# Designing a nanobody against DnaC

The target is DNA replication protein DnaC: MNELADAENERERKYYLEKFSLYDEVLKNATLDNFETPTEKEAEKLAFARRICREWSEGARNNIVLQGEAGTGKSHLAFAMVKALSEYTKEIAIFINVTDLLMKIKADFSQEEFLVNKIASAKFLVLDDLGMEKDSEWSFTILYNILNKRSNTIITTNLISADIQKRYGRPFMSRLMKGVDKDHLMVFNDLTNKRKQYF

The starting nanobody, numbered sequentially rather than by an antibody scheme: QVQLVESGGGLVQAGGSLRLSCAASGSTFIPDYMGWYRQAPGKQRDFLAVIYTSGEIYYADSVKGRFTISRDNAKNTAYLQMNSLKVEDTAVYYCAALNLALGGRYYWGQGTQVTVSS

Predicted complex (target, then binder):
């Protein structure tokens, strides 16, 4: 056993989770334990999150979709999940707000290859707020390149599946929905139109 | 494998113009984008311009208005028209390409020298 190598790995893991990741500072302290469950609906979301963390820690290789309007706890739960996974598995996890990534690349396109490759290489990834970015071939190309290279991605979005397919196309939708069935999708706030399934 | 070959570099007087070409070969798929970068000695590689198959274009602020990127998808070739060249434009110019169908790898050419004399 090499304790110096273990210390280096811990420093690297914390760097990618805390410094390399792109997130709103309000999410910095998000954990599964501080995800508030004032109603049974939030408790179901937390139970879902804990189940997925267990399944992923045991080797499952699927994506996860958290769907709903802004401010419903999707980003908190997603960040909390990959933090817990990283801590338990000692694997690298990264949280990336999509708009923040694209702005970072736009400020310095020389970083694109490095950022895309590093993000794609994470064991666990959150792509946060898919669909909030400007619709362009440039943004599509970056996001597709990341998704196409990996599994174990949590996607948070306010778009329903029909809008995702219309905006991004079927090849993208296929990559996003890799291994996703009803047990890998959580809706944070349903439309009032009578239990309509958006995925 | 995709191979990129740059041409059109050379020596030019300040205020002059050069046109660089980058031919992509080795694949039946056209690159999703082709771009131009440069690297001066002792400096990091700088982005200049990128063009997508749709014709969507992005420029670095430092060259906007002086450089024009274009592409011919039938020939798998990108061009960089460089006008009003300055001594600080002296660098090795690299072509880059991305092809999602070939695993999303970034490919780089060998580079072509551009030297701008005062």
């Amino acid at each position: 056993m090499n304790e110096l190598a273990d210390a280096e790995n811990e420093r690297e893991r914390k760097y990618y989770l805390e410094k390399f990741s792109l997130y709103d500072e309000v999410l910095k302290n998000a954990t599964l334990d501080n995800f508030e469950t004032p109603t049974e609906k939030e408790a179901e979301k937390l139970a879902f999150a804990r189940r997925i963390c267990r399944e992923w820690s045991e080797g499952a290789r699927n994506n996860i979709v958290l769907q709903g309007e802004a401010g419903t706890g999707k980003s908190h739960l997603a960040f909390a999940m990959v933090k817990a996974l990283s801590e338990y598995t000692k694997e690298i996890a990264i949280f990336i707000n999509v708009t923040d990534l694209l702005m970072k690349i736009k400020a310095d396109f020389s970083q694109e290859e490095f950022l895309v490759n590093k993000i794609a290489s994470a064991k666990f990834l959150v792509l946060d707020d898919l669909g909030m970015e400007k619709d362009s071939e440039w943004s599509f190309t970056i996001l597709y390149n990341i998704l196409n290279k990996r599994s174990n991605t949590i996607i948070t979005t306010n778009l329903i599946s029909a809008d995702i397919q219309k905006r991004y196309g079927r090849p993208f939708m296929s990559r996003l929905m890799k291994g996703v069935d009803k047990d890998h999708l959580m809706v944070f706030n349903d439309l009032t139109n009578k239990r309509k399934q958006y995925f | 494998q995709v191979q990129l070959v740059e041409s059109g570099g050379g020596l030019v007087q300040a205020g002059g113009s050069l046109r660089l070409s980058c031919a992509a070969s080795g694949s039946t798929f056209i690159p999703d984008y082709m771009g131009w970068y440069r690297q001066a000695p002792g400096k990091q590689r700088d982005f200049l311009a990128v063009i997508y198959t749709s014709g969507e274009i992005y420029y670095a602020d430092s060259v906007k208005g002086r450089f024009t990127i274009s592409r011919d998808n039938a020939k798998n070739t990108a061009y960089l028209q460089m006008n009003s060249l300055k001594v600080e434009d002296t660098a090795v110019y690299y072509c880059a390409a991305l092809n999602l169908a070939l695993g999303g790898r970034y490919y780089w050419g060998q580079g072509t020298q551009v030297t701008v004399s005062s």

Every structure and change in binding described here is computed, not measured.

## Loop contacts from target Glu137 to Lys149

Binder Tyr52 in CDR2 rests against target Glu137, Trp138 and Thr141, while binder Gly103 in CDR3 grazes target Asn145 and Lys149. What does Y52S/G103L do?

Prediction: The pair is strongly deleterious in silico, leaving no reliable bound structure. Losing the tyrosine's broad contact is a plausible cause, though the added bulk at position 103 could also matter. The starting design remains the parent sequence, the best so far and the basis for the next round.

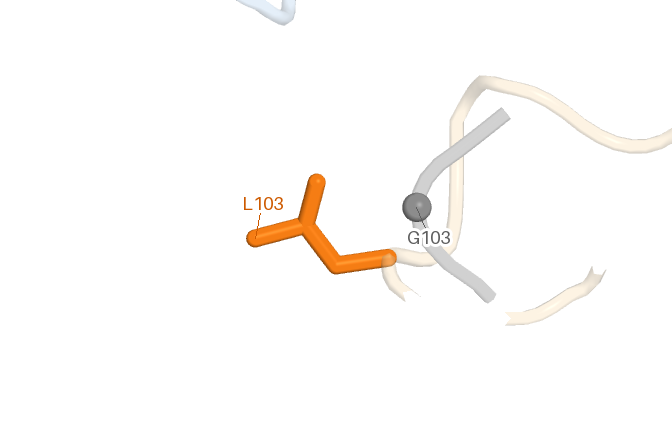
G103L is overlaid on the earlier pose, old side chain gray and new orange, with no target residue (blue in other close-ups) near enough to draw. Each close-up shows one of several predicted models, with close polar atoms joined by dashes; the discussion ignores those that don't recur across predictions.

Binder Asp32 in CDR1 lies just within reach of target Glu137. How does D32N fare?

Prediction: The modelled interface improves, and D32N enters the parent sequence. Asn32 lightly touches target Glu137 and Thr141. Binder Thr53 loses its hydrogen bond to target Glu137, and binder Glu56 no longer holds its charge close to that residue. Replacing an acid with a neutral amide probably eases repulsion here.

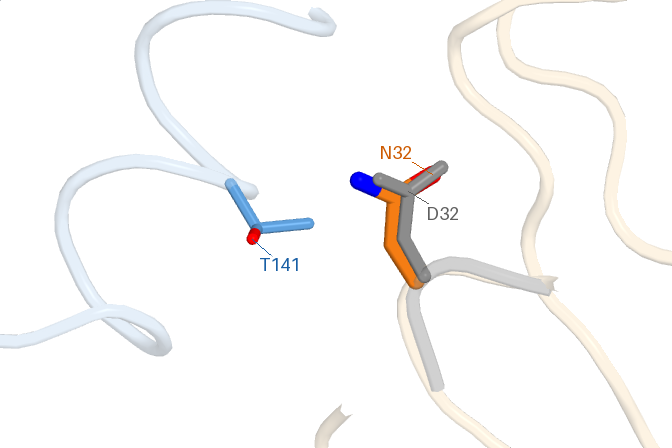
D32N is shown with target Thr141.

## Around target Glu112

Binder Tyr106 in CDR3 hydrogen-bonds to target Glu112 and lies against both Glu112 and Glu113. What follows from Y106L?

Prediction: This variant greatly underperforms in silico and is dropped. It cannot be placed on the target with confidence. Leucine has neither the hydroxyl nor the flat ring, and either loss may be responsible.

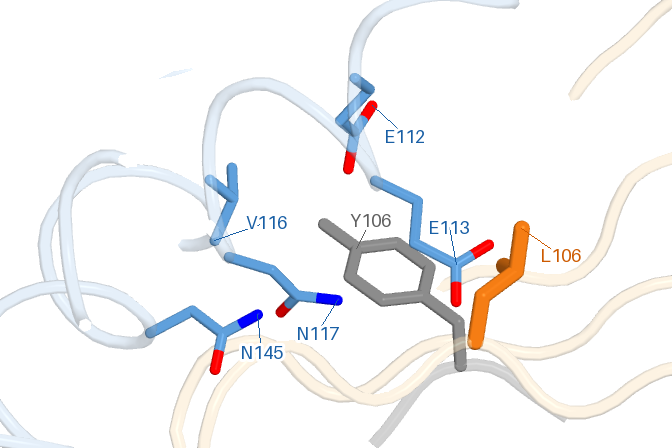
Y106L is overlaid on the earlier pose beside target Glu112, Glu113, Val116, Asn117 and Asn145.

Binder Tyr33 in CDR1 only brushes target Glu112. What is the effect of Y33P?

Prediction: The substitution is predicted to weaken binding sharply and is not kept. No dependable complex emerges. So faint a contact hardly explains this; proline, which restricts the backbone and lacks an amide hydrogen, may distort the end of the loop.

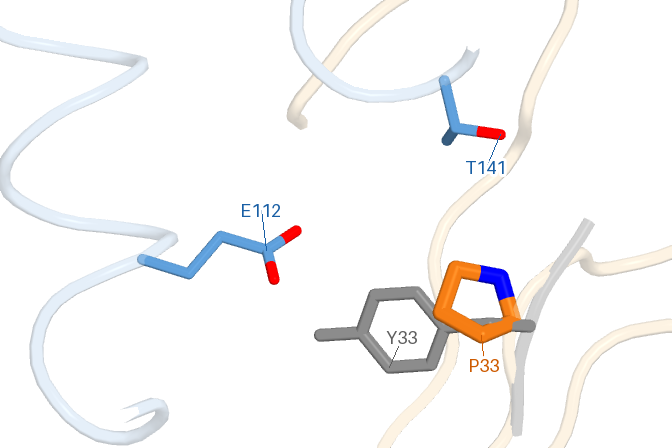
Y33P is overlaid on the earlier pose near target Glu112 and Thr141.

This round pairs the same Tyr33 with binder Asn99, a CDR3 residue with no consistent target contact. What happens with Y33S/N99S?

Prediction: The pair is predicted to be beneficial, and both substitutions join D32N in the parent sequence. Neither serine holds a steady contact with the target, and binder Glu56 is again close to the like charge of target Glu137. The contacts do not explain the gain. The loops may settle more favorably, but neither substitution can be credited alone.

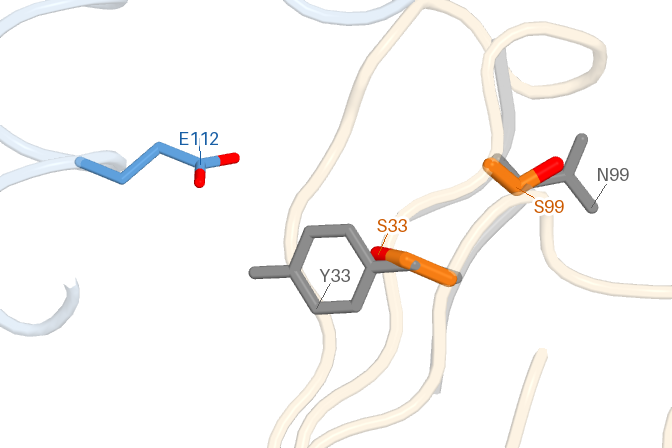
Y33S/N99S is shown with target Glu112.

## The helical face around target Trp138 and Thr141

Binder Tyr52 covers target Glu137, Trp138 and Thr141, and binder Leu98 in CDR3 also meets Thr141. How does Y52W/L98I compare with the parent sequence?

Prediction: It underperforms in silico and is set aside. Both new residues keep the old partners. Binder Thr53 and Ser54 add contacts with target Glu137, and binder Leu100 trades target Asn145 for Phe140. Meanwhile, binder Tyr37 leaves target Ser110 and binder Val50 leaves target Phe109. The altered shapes may tilt the nanobody, gaining on one side at the other's expense.

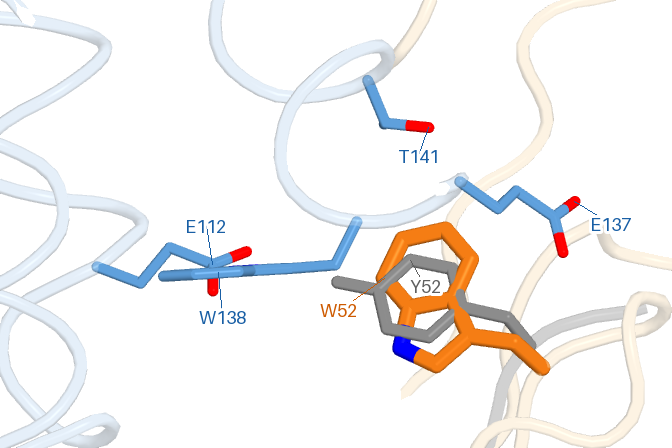
Y52W is shown with target Glu112, Glu137, Trp138 and Thr141.

Binder Asn32 skims target Glu137 and Thr141, while binder Leu100 in CDR3 nestles against target Thr141, Tyr144 and Asn145. What does N32D/L100V bring?

Prediction: The modelled interface deteriorates greatly, so the parent sequence stands. Asp32 puts a negative charge near target Glu137, the shorter Val100 misses target Thr141, and binder Tyr37 loses target Ser110. Repulsion and reduced packing may both contribute.

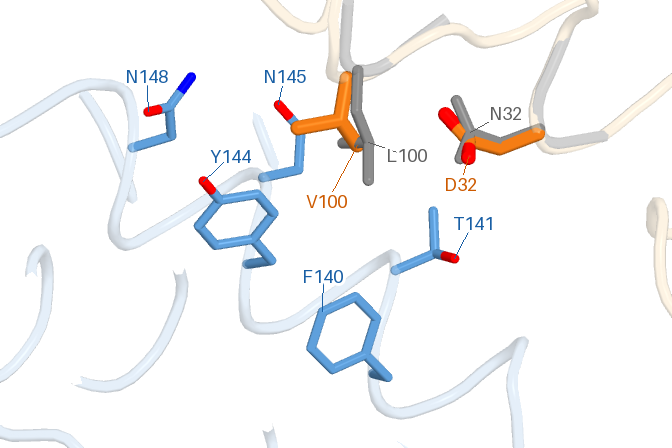
N32D/L100V is shown with target Phe140, Thr141, Tyr144, Asn145 and Asn148.

Binder Tyr58 in CDR2 lies against target Lys106, Phe109 and Trp138, while binder Tyr106 covers target Glu112 and Glu113 and hydrogen-bonds to the former. Where does Y58T/Y106F lead?

Prediction: A large loss of binding is predicted, and neither substitution is kept. The bound arrangement is too uncertain to read. Threonine is probably too short to span the three partners of position 58, and phenylalanine lacks the hydroxyl at 106, but this round cannot separate the two effects.

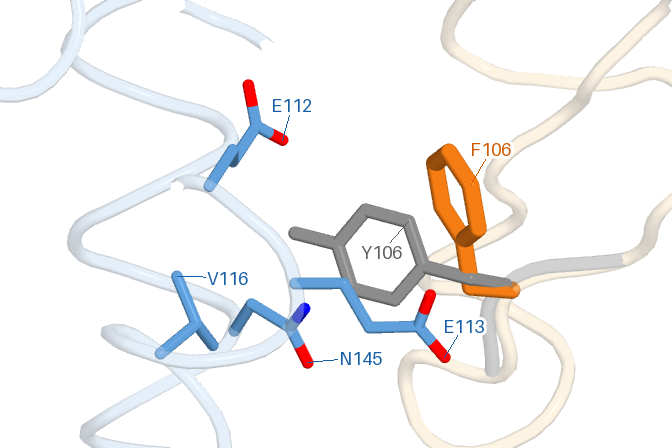
Y106F is overlaid on the earlier pose beside target Glu112, Glu113, Val116 and Asn145.

Binder Gly104 in CDR3 makes backbone hydrogen bonds to target Asn145 and Lys149. What comes of adding a methyl group with G104A?

Prediction: Binding is predicted to weaken, and glycine stays. Ala104 keeps the bond to target Lys149 but only rests against Asn145, while binder Thr53 and Ser54 gain contacts with target Glu137. The methyl may push the backbone out of good hydrogen-bonding position.

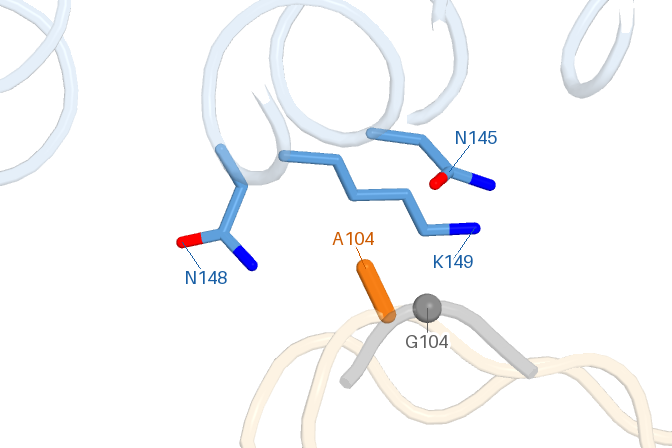
G104A is shown with target Asn145, Asn148 and Lys149.

## CDR2 and neighboring CDR1

The ring of binder Tyr58 touches one basic target residue, Lys106, and two aromatic ones, Phe109 and Trp138. How does the interface respond to Y58E?

Prediction: The substitution is predicted to be highly deleterious and is discarded. No trustworthy complex results. Glutamate could in principle pair with the lysine, but that apparently cannot make up for removing a ring and placing a charge beside two aromatic side chains.

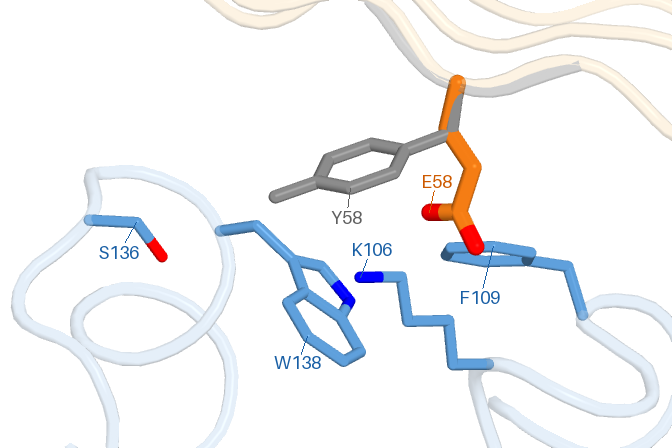
Y58E is overlaid on the earlier pose beside target Lys106, Phe109, Ser136 and Trp138.

In CDR2, binder Val50 sits against target Phe109, and binder Ser54 hydrogen-bonds to target Glu137 through both backbone and side chain. What does V50F/S54L do?

Prediction: The pair underperforms the parent sequence in silico and is not carried forward. Phe50 loses target Phe109 and only grazes Glu112. Leu54 keeps the backbone bond and leans on target Glu137, but has no hydroxyl for the second bond. Binder Glu56 gains a backbone hydrogen bond and packing with the same glutamate, which seemingly fail to offset the losses.

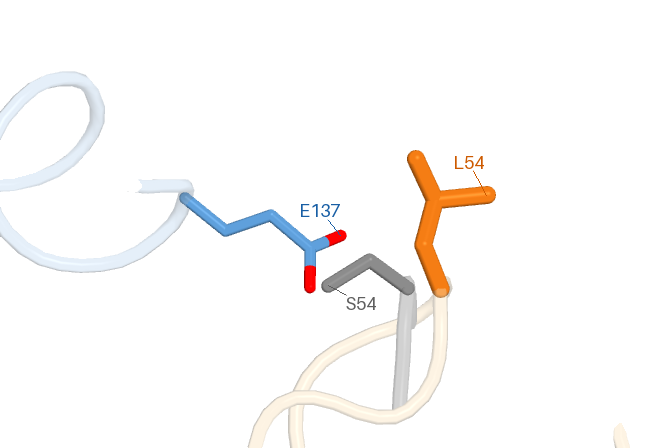
S54L is shown with target Glu137.

Binder Ile30 in CDR1 makes no lasting contact with the target. What is the result of I30S?

Prediction: The change is predicted to be neutral, and the parent sequence keeps isoleucine. Ser30 also has no regular partner on the target, which may be why a hydrophobic and a small polar side chain serve about equally.

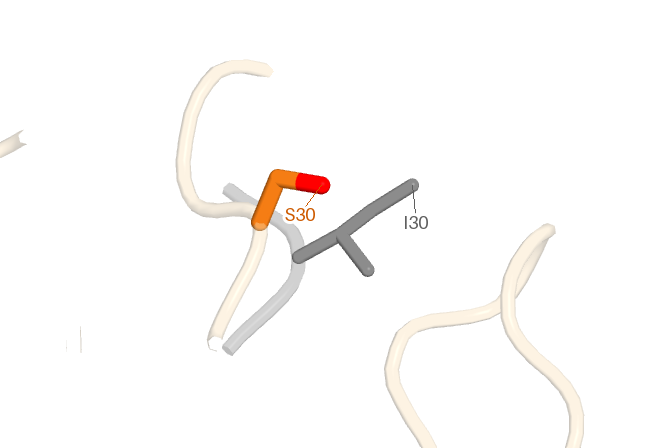
I30S is shown with no target residue near enough to draw.

## CDR3 against target Thr141, Tyr144 and Asn145

Binder Leu100 fits against target Thr141, Tyr144 and Asn145. How does L100M, with an unbranched side chain of similar size, compare?

Prediction: The modelled interface deteriorates, so leucine stays. Met100 touches the same three residues, and the contacts therefore do not account for the decline. The more flexible methionine may fit less snugly or cost more to hold in place.

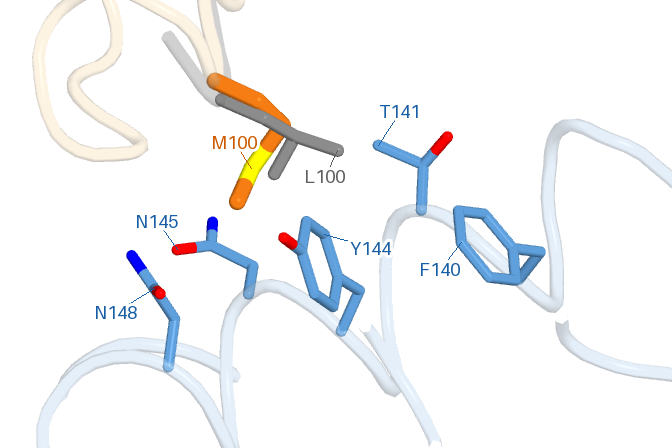
L100M is shown with target Phe140, Thr141, Tyr144, Asn145 and Asn148.

Binder Leu98 and Leu100 share target Thr141, with Leu100 extending to Tyr144 and Asn145. What happens when both become aromatic in L98F/L100F?

Prediction: The pair is predicted to weaken binding greatly and is dropped. Phe98 adds target Asn145 to its contacts, and Phe100 retains all three partners. However, binder Gly104 loses its hydrogen bond to target Asn145, and binder Tyr37 and Val50 come away from target Ser110 and Phe109, respectively. The added bulk may prop the surfaces apart.

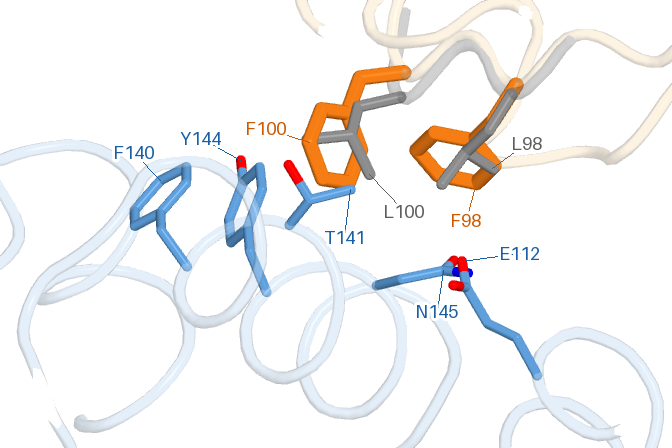
L98F/L100F is shown with target Glu112, Phe140, Thr141, Tyr144 and Asn145.

The only packing partner of binder Leu98 on the target is Thr141. What follows from L98E?

Prediction: In silico this variant underperforms by a wide margin, and Leu98 is retained. The nanobody finds no convincing placement. Burying a carboxylate is costly, and nearby target Glu112 may repel it as well.

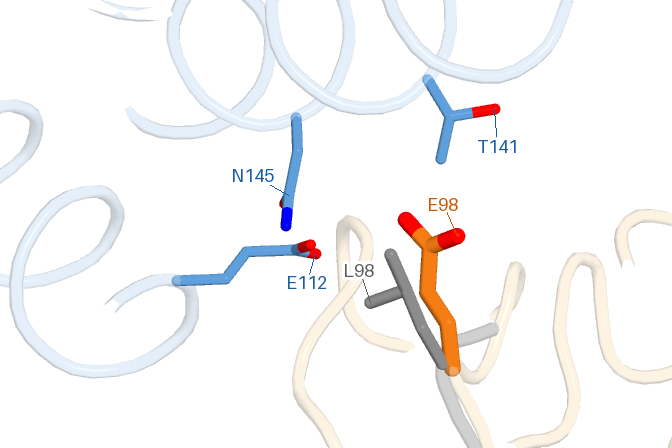
L98E is overlaid on the earlier pose beside target Glu112, Thr141 and Asn145.

Binder Leu100 covers target Thr141, Tyr144 and Asn145, while binder Tyr106 meets target Glu112 and Glu113 and hydrogen-bonds to Glu112. How does L100S/Y106F fare?

Prediction: The combination is predicted to be strongly deleterious and is set aside, with no reliable structure to inspect. Serine probably gives up most of leucine's packing, and phenylalanine cannot make tyrosine's hydrogen bond. Because Y106F again comes with another substitution, its own cost is unknown.

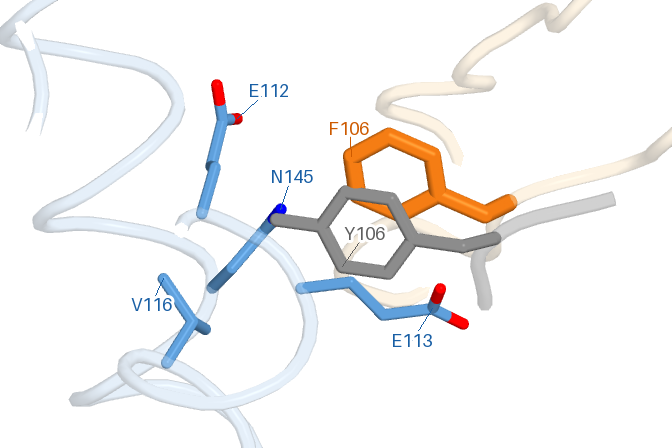
Y106F is shown with target Glu112, Glu113, Val116 and Asn145.

Binder Tyr58 spans target Lys106, Phe109 and Trp138, and binder Leu100 rests on target Thr141, Tyr144 and Asn145. What comes of exchanging their side chains with Y58L/L100Y?

Prediction: The modelled interface deteriorates sharply, leaving the parent sequence unchanged. Leu58 keeps the two aromatic partners but loses target Lys106. Tyr100 retains the old contacts and adds hydrogen bonds to the backbone and side chain of target Thr141, and binder Glu56 settles against target Glu137. Yet binder Leu98 loses target Thr141 and binder Val50 loses target Phe109. The new hydrogen bonds appear not to repay the lost packing, though neither substitution can be blamed alone.

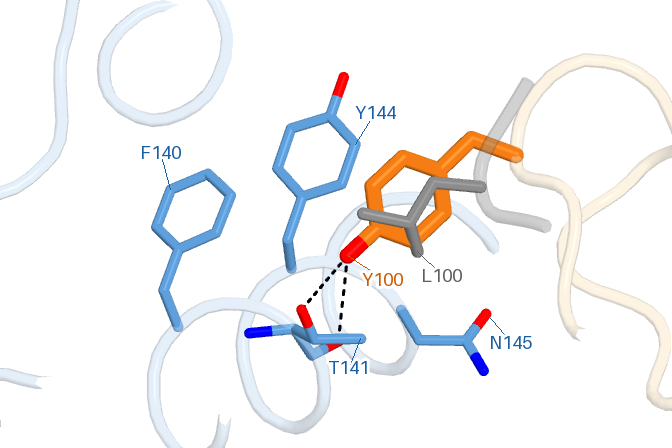
L100Y is shown with target Phe140, Thr141, Tyr144 and Asn145.

## The interface as a whole

The best design carries D32N/Y33S/N99S. It far outperforms the starting nanobody in silico, and its interface is modelled with confidence.

Its sequence is: QVQLVESGGGLVQAGGSLRLSCAASGSTFIPNSMGWYRQAPGKQRDFLAVIYTSGEIYYADSVKGRFTISRDNAKNTAYLQMNSLKVEDTAVYYCAALSLALGGRYYWGQGTQVTVSS

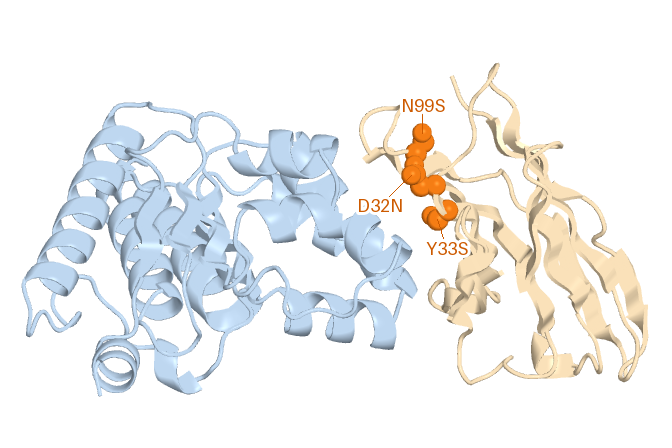
The final complex is shown with the target pale blue, the binder pale orange and the side chains of D32N/Y33S/N99S as orange spheres.

The predictions favor keeping the main contacts and adjusting their surroundings. Three binder tyrosines appear to carry much of the interface: Tyr52 on target Glu137, Trp138 and Thr141, Tyr58 on target Lys106, Phe109 and Trp138, and Tyr106 on target Glu112 and Glu113. Single substitutions support this at 58 and 106, whereas the evidence at 52 comes from pairs.

Against the target helix bearing Thr141 to Lys149, the predictions favor leucines at binder positions 98 and 100, and glycine at 104 for its backbone hydrogen bonds. Less certainly, they favor a compact hydrophobic residue at binder position 50, facing target Phe109, and a small hydrogen-bond donor at 54, facing target Glu137. Binder framework residues Tyr37, Phe47 and Trp108 also meet the target but are untested.

The predicted gains lie at positions with little direct contact: a neutral amide at binder position 32, and serines at 33 and 99 taken together. The predictions disfavor acids at 32, 58 and 98, proline at 33, and bulkier side chains that add local contacts while pulling the binder away from target Phe109 and Ser110.